User: The target is a serine protease inhibitor from Agaricomycetes fungi, and the binder is an 84-residue minibinder.

Target sequence: MSLPSGNYIITSKVPDGQSLSIGRNLAEDKSLLPKKVISLPPGVEAPVWAVQLLDNGKYILRIGGAATAEFEDKVFAVLLDVPIPTEWTITHVPQHGPNIYIIEKGDLSTGWVVPESEEPYTQIAVRPLIATRSLPPQYLPSEQFHIIPIE

Starting binder sequence: SKPPEEMTPAERAAERAALERLLAEVEGMLEESRRIDQSPEKDAILRREFGYDGPEDTLEKDFQQVIRFLKVLRRALREALAAL

Co-folded model of the target and the binder:
Amino acid sequence: MSLPSGNYIITSKVPDGQSLSIGRNLAEDKSLLPKKVISLPPGVEAPVWAVQLLDNGKYILRIGGAATAEFEDKVFAVLLDVPIPTEWTITHVPQHGPNIYIIEKGDLSTGWVVPESEEPYTQIAVRPLIATRSLPPQYLPSEQFHIIPIE
Amino acid sequence: SKPPEEMTPAERAAERAALERLLAEVEGMLEESRRIDQSPEKDAILRREFGYDGPEDTLEKDFQQVIRFLKVLRRALREALAAL
């Protein structure tokens, strides 16, 4: 039922009719500064995310060895084993399709959202998710992500 | 990880060494950010780092956010070291 630890690609559900890979800037990187986690342009080879299920049922998400953290309502990738990486809750939402998930902070207060611009290079925001009160709840496309295993 | 009062002396020493290494790396990143801030190539470096084709004031805002994040990390590491 829970997403097992392993390697995955993560893509957005927006803009409508597209599925942009989520990752870090593909430009040559010569520093260890925290990097923005962004939507990548179409046609770019999808970067590999290392998904680690923790004993407490939450996740560490890593891209290029960098663990993710929320800071000021945005997702960053930090190349250190910092003492404060965000532990994410990843919930399968099959009502929206196969391999569709929402990604929330561990306290479920906020989660990953593709901001309104939806343009490539837009940093993933961390905001309260909008969901219906139905069972199962319905989420906005900007809050939905494909998390697809890589062998 | 367990609280410091539950650590053996060996565990405490290992944790201190790990935190000191991380703190040195964060301090190095802050030093690098100061170098970038003073560089005549600052705008080009920031566009490469953030993949951004937008206006200069948005690049500056993003850069300052990164610096604030590093300062939060530095403070957290210093507090963790002080608690050992």
């Amino acid at each position: 039922m829970s997403l097992p630890s392993g390697n995955y690609i993560i893509t957005s559900k927006v803009p409508d009719g597209q599925s942009l890979s989520i990752g870090r800037n593909l430009a040559e990187d010569k520093s260890l500064l925290p990097k923005k986690v962004i939507s990548l342009p179409p046609g770019v080879e999808a970067p590999v995310w290392a998904v680690q299920l923790l004993d407490n049922g939450k996740y560490i998400l890593r891209i290029g060895g960098a663990a993710t953290a929320e800071f000021e309502d945005k997702v960053f990738a930090v190349l250190l084993d910092v003492p404060i990486p965000t532990e994410w809750t990843i919930t399968h939402v099959p009502q929206h399709g196969p391999n569709i998930y929402i990604i929330e902070k561990g306290d479920l207060s906020t989660g990953w959202v593709v901001p309104e611009s939806e343009e490539p290079y837009t940093q993933i925001a961390v905001r309260p998710l909008i969901a219906t009160r139905s069972l199962p709840p319905q989420y906005l496309p900007s809050e939905q992500f494909h998390i697809i295993p890589i062998e | 990880s367990k609280p410091p009062e539950e650590m053996t002396p060996a565990e405490r020493a290992a944790e201190r060494a790990a935190l000191e290494r991380l703190l040195a790396e964060v301090e190095g990143m802050l030093e690098e950010s100061r170098r970038i801030d003073q560089s005549p190539e600052k705008d080009a470096i920031l566009r490469r780092e953030f993949g951004y084709d937008g206006p200069e004031d948005t690049l500056e805002k993003d850069f300052q956010q990164v610096i604030r994040f590093l300062k939060v990390l530095r403070r957290a590491l210093r507090e963790a070291l002080a608690a050992l």

What is the site like?

Model: It combines strands and loops. The target's strands supply F71, F76 and V78, and its loops add the nonpolar L32, L33, P34, L80, V82, P83 and I84, along with the charged D29, K36, E72 and D81. The binder meets this surface with three helices. All the structures and effects discussed here are computational predictions, assessed at the interface, and none is a measurement. Each mutant is compared with the reference, the best design up to that point, beginning with the starting sequence.

User: What does D62N do in the binder's third helix?

Model: Its predicted effect is negative, so the starting design remains the reference. Binder D62 forms a salt bridge with target K36, and the mutant cannot be placed reliably on the target. Asparagine is about the same size but neutral, which suggests that the charge matters here.

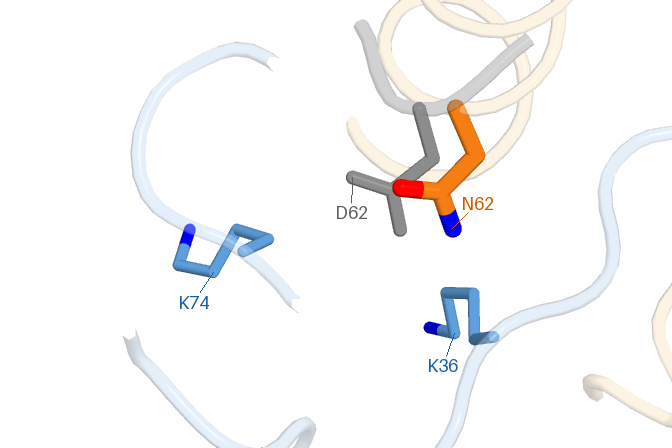
D62N near target K36 and K74, with the old side chain in gray, the new one in orange and target residues in blue. These views use one predicted model apiece and draw its polar contacts as dashes; the text goes by what most predictions agree on, which may be fewer bonds.

User: And A18R, in the first helix?

Model: The predicted effect is positive, and this mutant becomes the reference. Alanine has no lasting contact with the target, whereas arginine reaches target D81, forming a salt bridge and a hydrogen bond to its backbone. These plausibly outweigh the packing lost between binder Q65 and target E72, and between binder L73 and target V82.

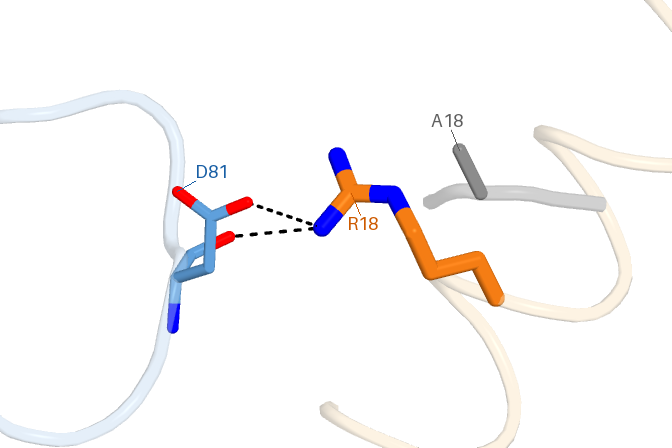
A18R shown with target D81.

User: How does Q65M fare in the third helix?

Model: It has a positive predicted effect and is carried forward. Both side chains rest against target F71 and F76, although methionine gives up glutamine's hydrogen bond to target E72. A nonpolar chain probably suits the two aromatic rings better. Nearby, binder V66 gains contact with target L33, while binder L70 loses target P34.

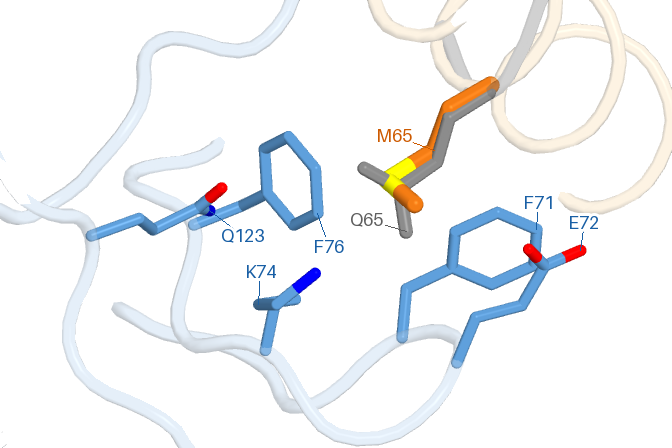
Q65M among target F71, E72, K74, F76 and Q123.

User: What about E49H+L70F, in the second and third helices?

Model: The predicted effect is strongly negative, and neither mutation is kept. In the reference, binder E49 only grazes target D29, and binder L70 lies against target L33. The mutant has no dependable binding arrangement. Phenylalanine might crowd the interface, but the two mutations cannot be judged separately.

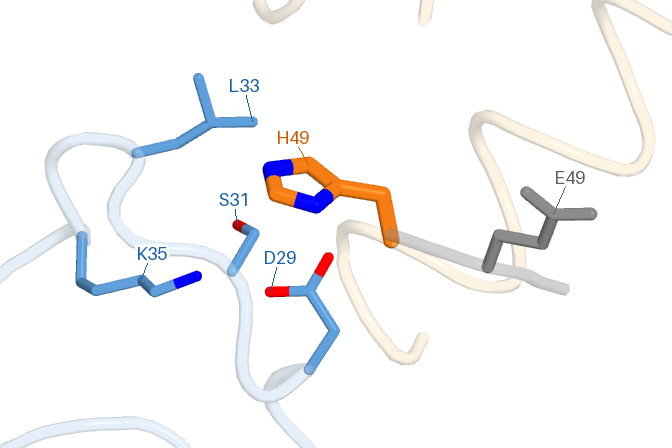
E49H near target D29, S31, L33 and K35, with the mutant superimposed on the reference pose.

User: What happens with V66N in the third helix?

Model: Here the predicted effect is positive, making this the new reference. Asparagine sits against target L33 just as valine does. Elsewhere, binder M29 loses contact with target L80, and binder F69 with target V78. The contacts do not explain the improvement.

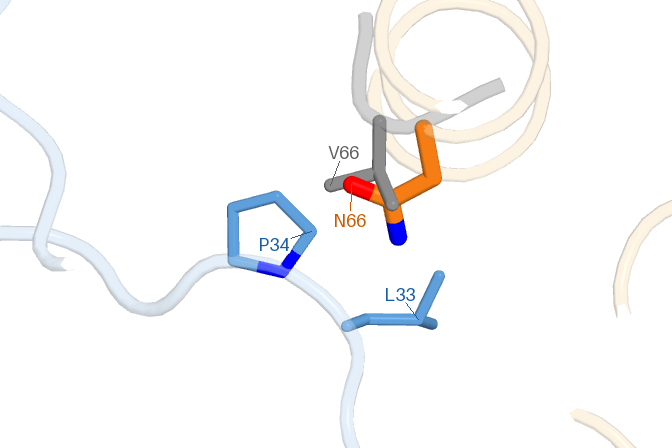
V66N beside target L33 and P34.

User: And L19G+F69D, in the first and third helices?

Model: This pair is strongly negative in the predictions and is dropped. Binder L19 merely brushes target P83, but binder F69 nestles among target P34, F71, F76 and I84. No convincing complex emerges for the mutant. A charge in that nonpolar patch is likely costly, and glycine can destabilize a helix, so either mutation could contribute.

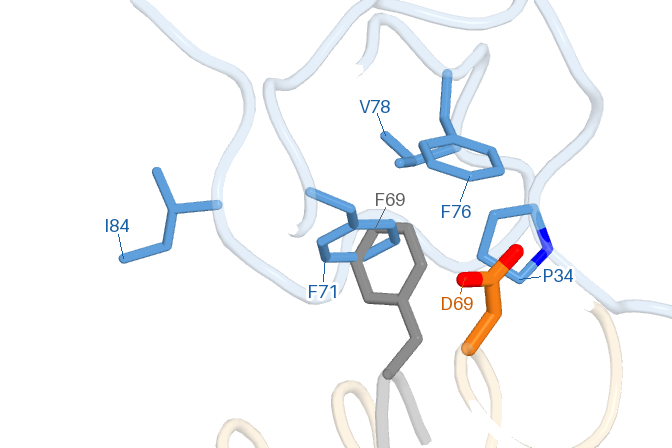
F69D amid target P34, F71, F76, V78 and I84.

User: What does L19M do by itself?

Model: Its predicted effect is neutral, so the reference keeps L19. Leucine and methionine both make only glancing contact with target P83, which suggests little to gain from exchanging similar side chains at this edge.

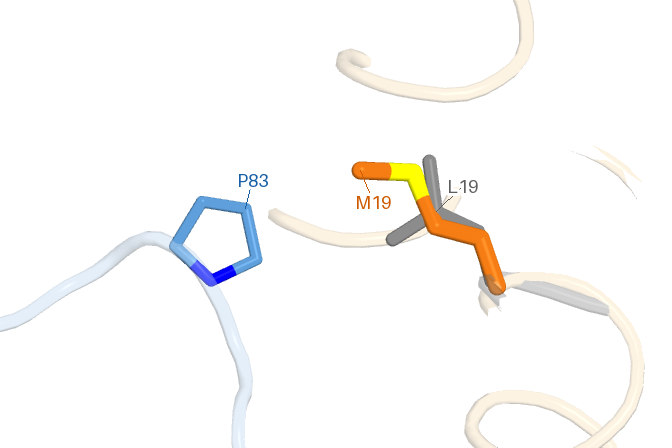
L19M shown with target P83.

User: How about R68F in the third helix?

Model: A large negative effect is predicted, and R68 stays. The binder's arginine lies along target F71 and forms a salt bridge with target E72. With phenylalanine, the binder's placement becomes uncertain. A ring could in principle pack against F71, but it cannot pair with the acid, which may be the decisive loss.

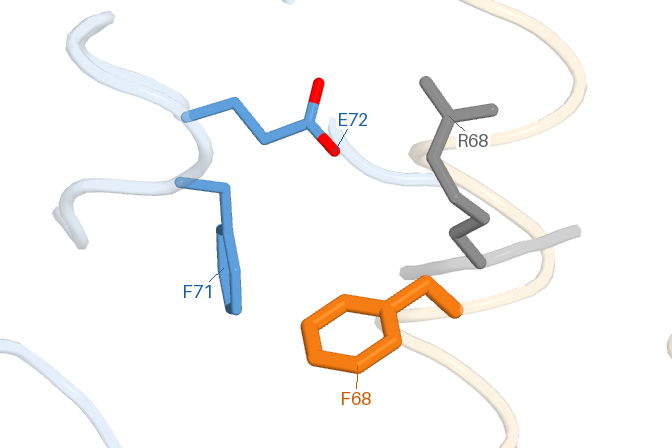
R68F next to target F71 and E72.

User: What comes of E49R+F69Y?

Model: The predicted effect is negative, leaving the reference unchanged. Binder R49 goes beyond glutamate's faint contact, touching target D29 and L33 and making a backbone-to-backbone hydrogen bond with D29. Binder Y69 retains target P34, F71 and F76 but exchanges I84 for V78. Binder M29 regains target L80, while binder E25 and F50 lose target L32 and L33, respectively. Tyrosine's hydroxyl may fit the nonpolar patch poorly, though neither mutation is isolated here.

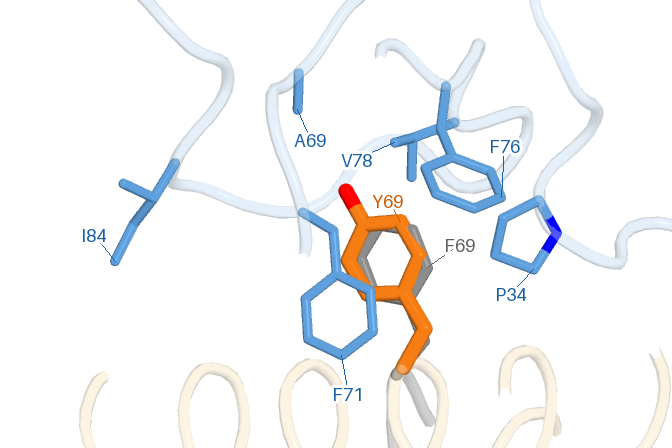
F69Y surrounded by target P34, A69, F71, F76, V78 and I84.

User: And L22W, in the first helix?

Model: That mutation has a negative predicted effect and is not retained. Binder L22 contacts target L80, and tryptophan extends this to D81. Target L80 also gains binder M29 but loses binder E25. The bulky ring may disturb the neighboring fit, so reaching more of the target need not help.

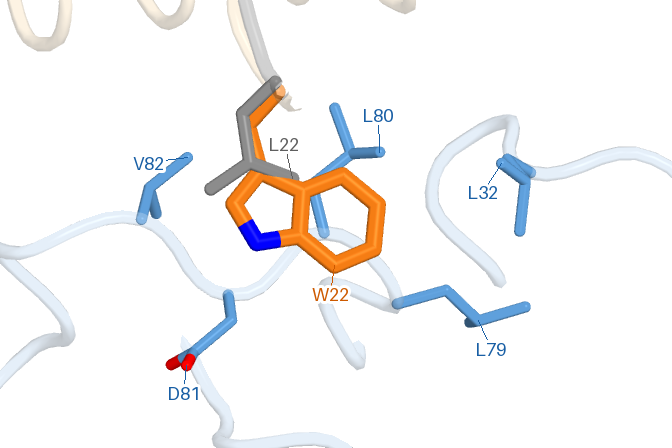
L22W with target L32, L79, L80, D81 and V82.

User: What about F50Y+L73M, in the second and third helices?

Model: Together their predicted effect is positive, and both enter the reference. At binder position 50, the ring trades contacts with target D29 and L33 for one with S31. At position 73, methionine keeps target V82 and I84 and reaches P34 in place of V78. Its flexibility may suit this nonpolar surface, and tyrosine may suit the polar serine, but the credit belongs to the pair.

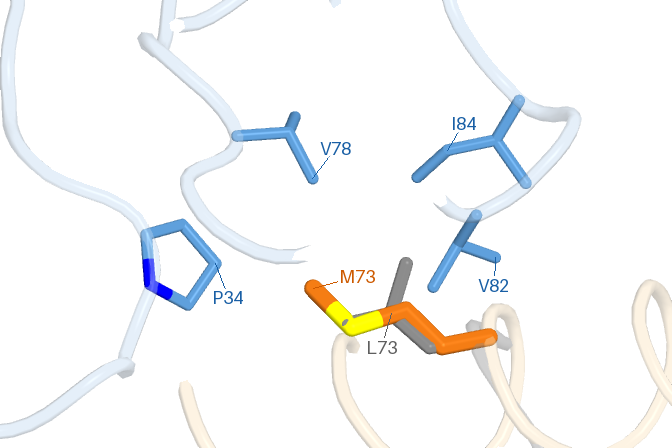
L73M among target P34, V78, V82 and I84.

User: How does F69Q fare alone?

Model: The predicted effect is strongly negative, so F69 remains. Glutamine still touches target P34 and F71 but loses F76 and I84. The binder shifts, and its R68 no longer lies against target F71. This suggests that the phenyl ring both fills the patch and holds the helix in position.

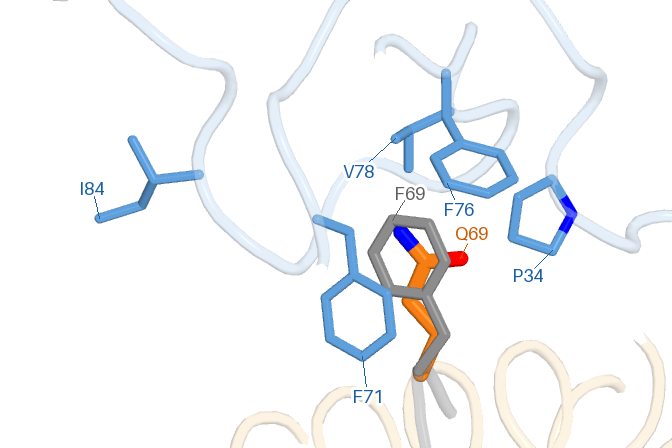
F69Q with target P34, F71, F76, V78 and I84.

User: And L77E, farther along the third helix?

Model: It comes out negative in the predictions, and the reference keeps leucine. Binder L77 covers target V82 and P83, whereas glutamate contacts only V82. A charged group is probably a poor partner for this nonpolar stretch of loop.

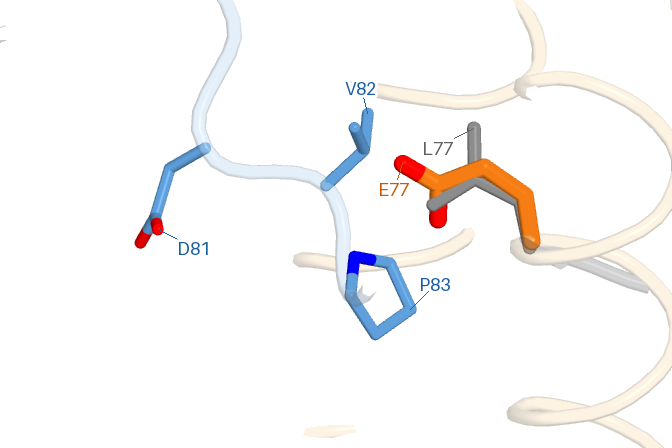
L77E beside target D81, V82 and P83.

User: What does the charge reversal R48E do in the second helix?

Model: The predicted effect is neutral, and the mutation is not adopted. Neither side chain engages the target consistently, which probably explains the tolerance. Binder E25 loses its contact with target L32 at no evident cost.

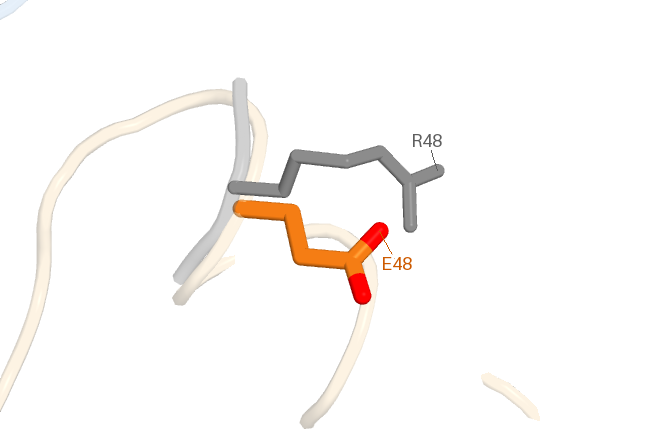
R48E, with no target residue near enough to be drawn.

User: What about M65L?

Model: Essentially no change is predicted, so M65 stays. Leucine preserves methionine's packing against target F71 and F76 and also touches E72. Either nonpolar side chain seems able to serve these rings.

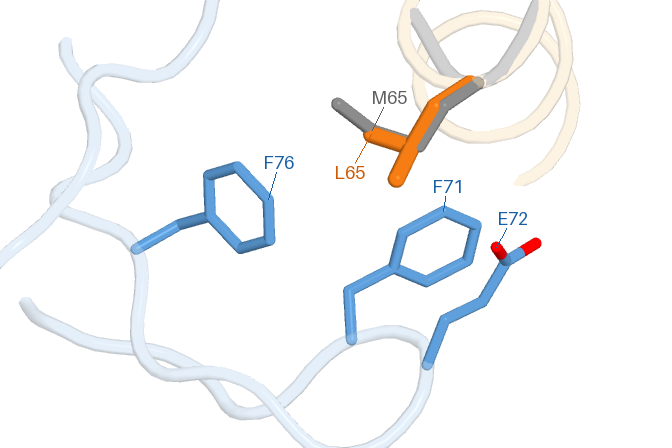
M65L alongside target F71, E72 and F76.

User: And Y52G, in a binder loop?

Model: Its predicted effect is neutral, and the reference holds. Tyrosine only skims target L33, and glycine makes no persistent contact. Binder E25 and Y50 also lose target L32 and S31, respectively, suggesting that these contacts contribute little.

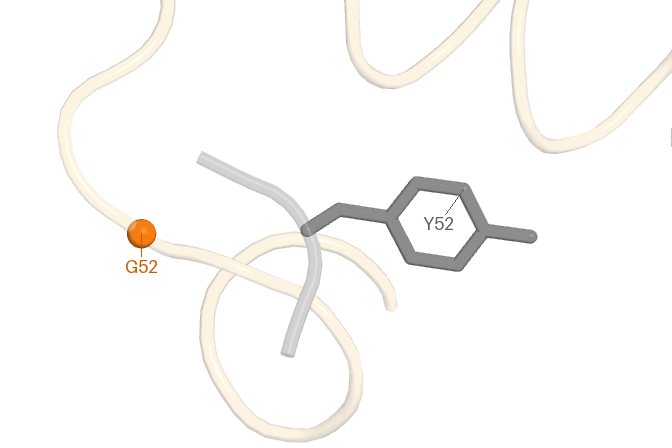
Y52G, with the old binder superimposed on the new pose and no target residue near enough to be drawn.

User: What happens with F69H?

Model: The effect is predicted to be strongly negative, and F69 is kept. Where phenylalanine settles against target P34, F71, F76 and I84, histidine yields no trustworthy complex. Being aromatic is apparently not enough, since this ring is smaller and more polar.

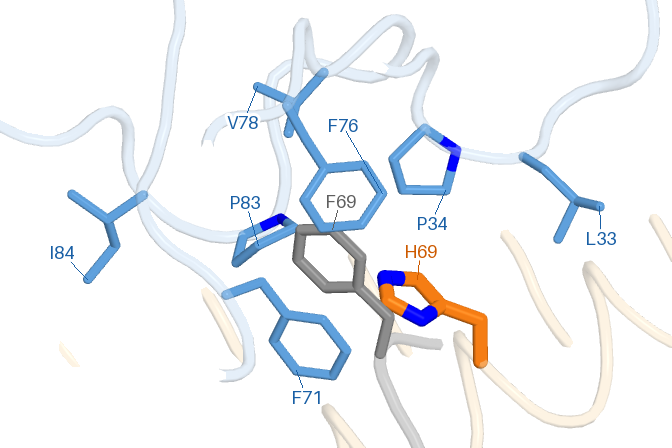
F69H amid target L33, P34, F71, F76, V78, P83 and I84.

User: How does E25D+F69Q fare, in the first and third helices?

Model: It has a large negative predicted effect and is set aside. In the reference, binder E25 leans on target L32 and L80 while binder F69 occupies its nonpolar patch. The mutant's position on the target is unresolved. F69Q is already very unfavorable alone, so this says little about E25D.

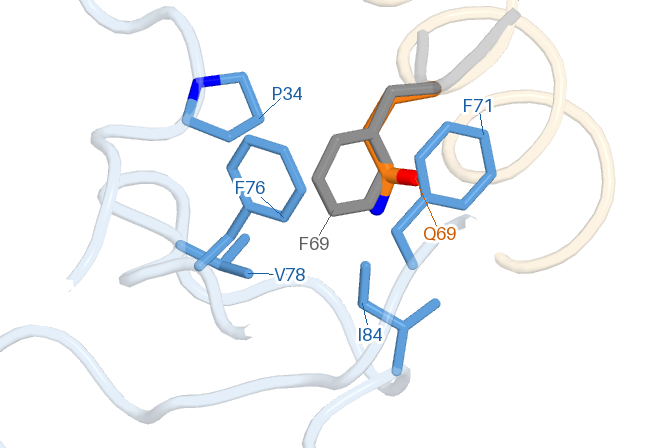
F69Q near target P34, F71, F76, V78 and I84, with the mutant overlaid on the reference pose.

User: And F69N?

Model: The predicted effect is strongly negative, and the reference stands. No reliable arrangement replaces phenylalanine's packing with target P34, F71, F76 and I84. Like glutamine and histidine, asparagine probably offers too little nonpolar surface.

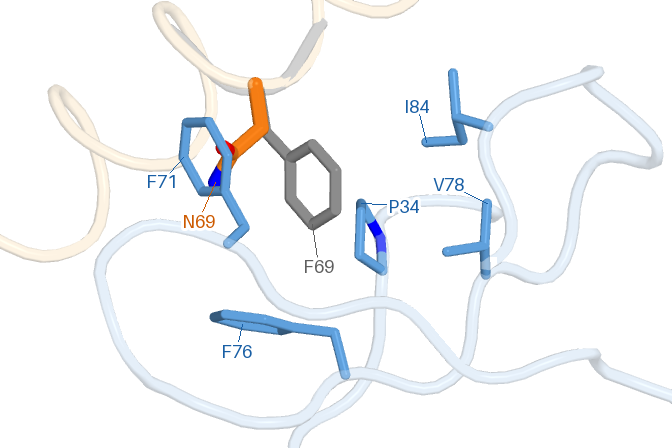
F69N near target P34, F71, F76, V78 and I84, with the mutant placed on the reference pose.

User: Which design ranks best overall?

Model: The one carrying A18R+F50Y+Q65M+V66N+L73M. Relative to the start, the combined predicted effect is strongly positive, and the interface is modelled with confidence.

Its sequence: SKPPEEMTPAERAAERARLERLLAEVEGMLEESRRIDQSPEKDAILRREYGYDGPEDTLEKDFQMNIRFLKVMRRALREALAAL

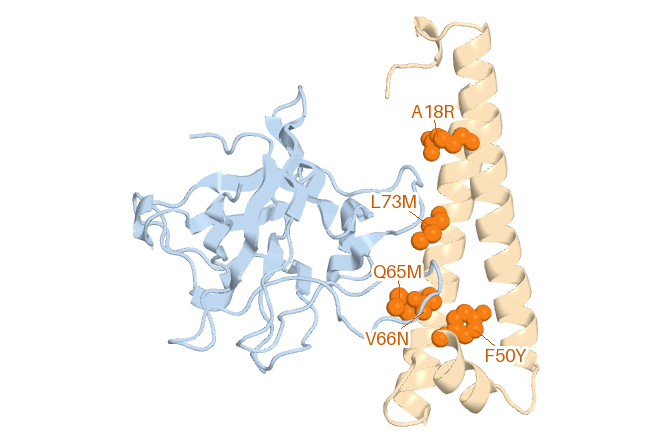
The whole final complex, with the target in pale blue, the binder in pale orange and side chains that differ from the start as orange spheres.

User: So what does this target want from a binder?

Model: The predictions favor a nonpolar face on the third helix, centered on binder F69 against target P34, F71, F76 and I84. Around it, they favor methionine or leucine at binder position 65 for the target's aromatic rings, and leucine at 77 for target V82 and P83. Binder L22, M29, L70 and V72 extend the packing. Y50 and M73 are favored as a pair, and N66 for reasons that remain unclear.

They also favor complementary charges: binder R18 with target D81, binder D62 with target K36, and binder R68 with target E72. Binder positions 48 and 52 appear tolerant, and 19 accepts methionine. The changes they disfavor are removing the charge at 62 or 68, putting tryptophan at 22 or glutamate at 77, and, most consistently, placing a more polar side chain at 69.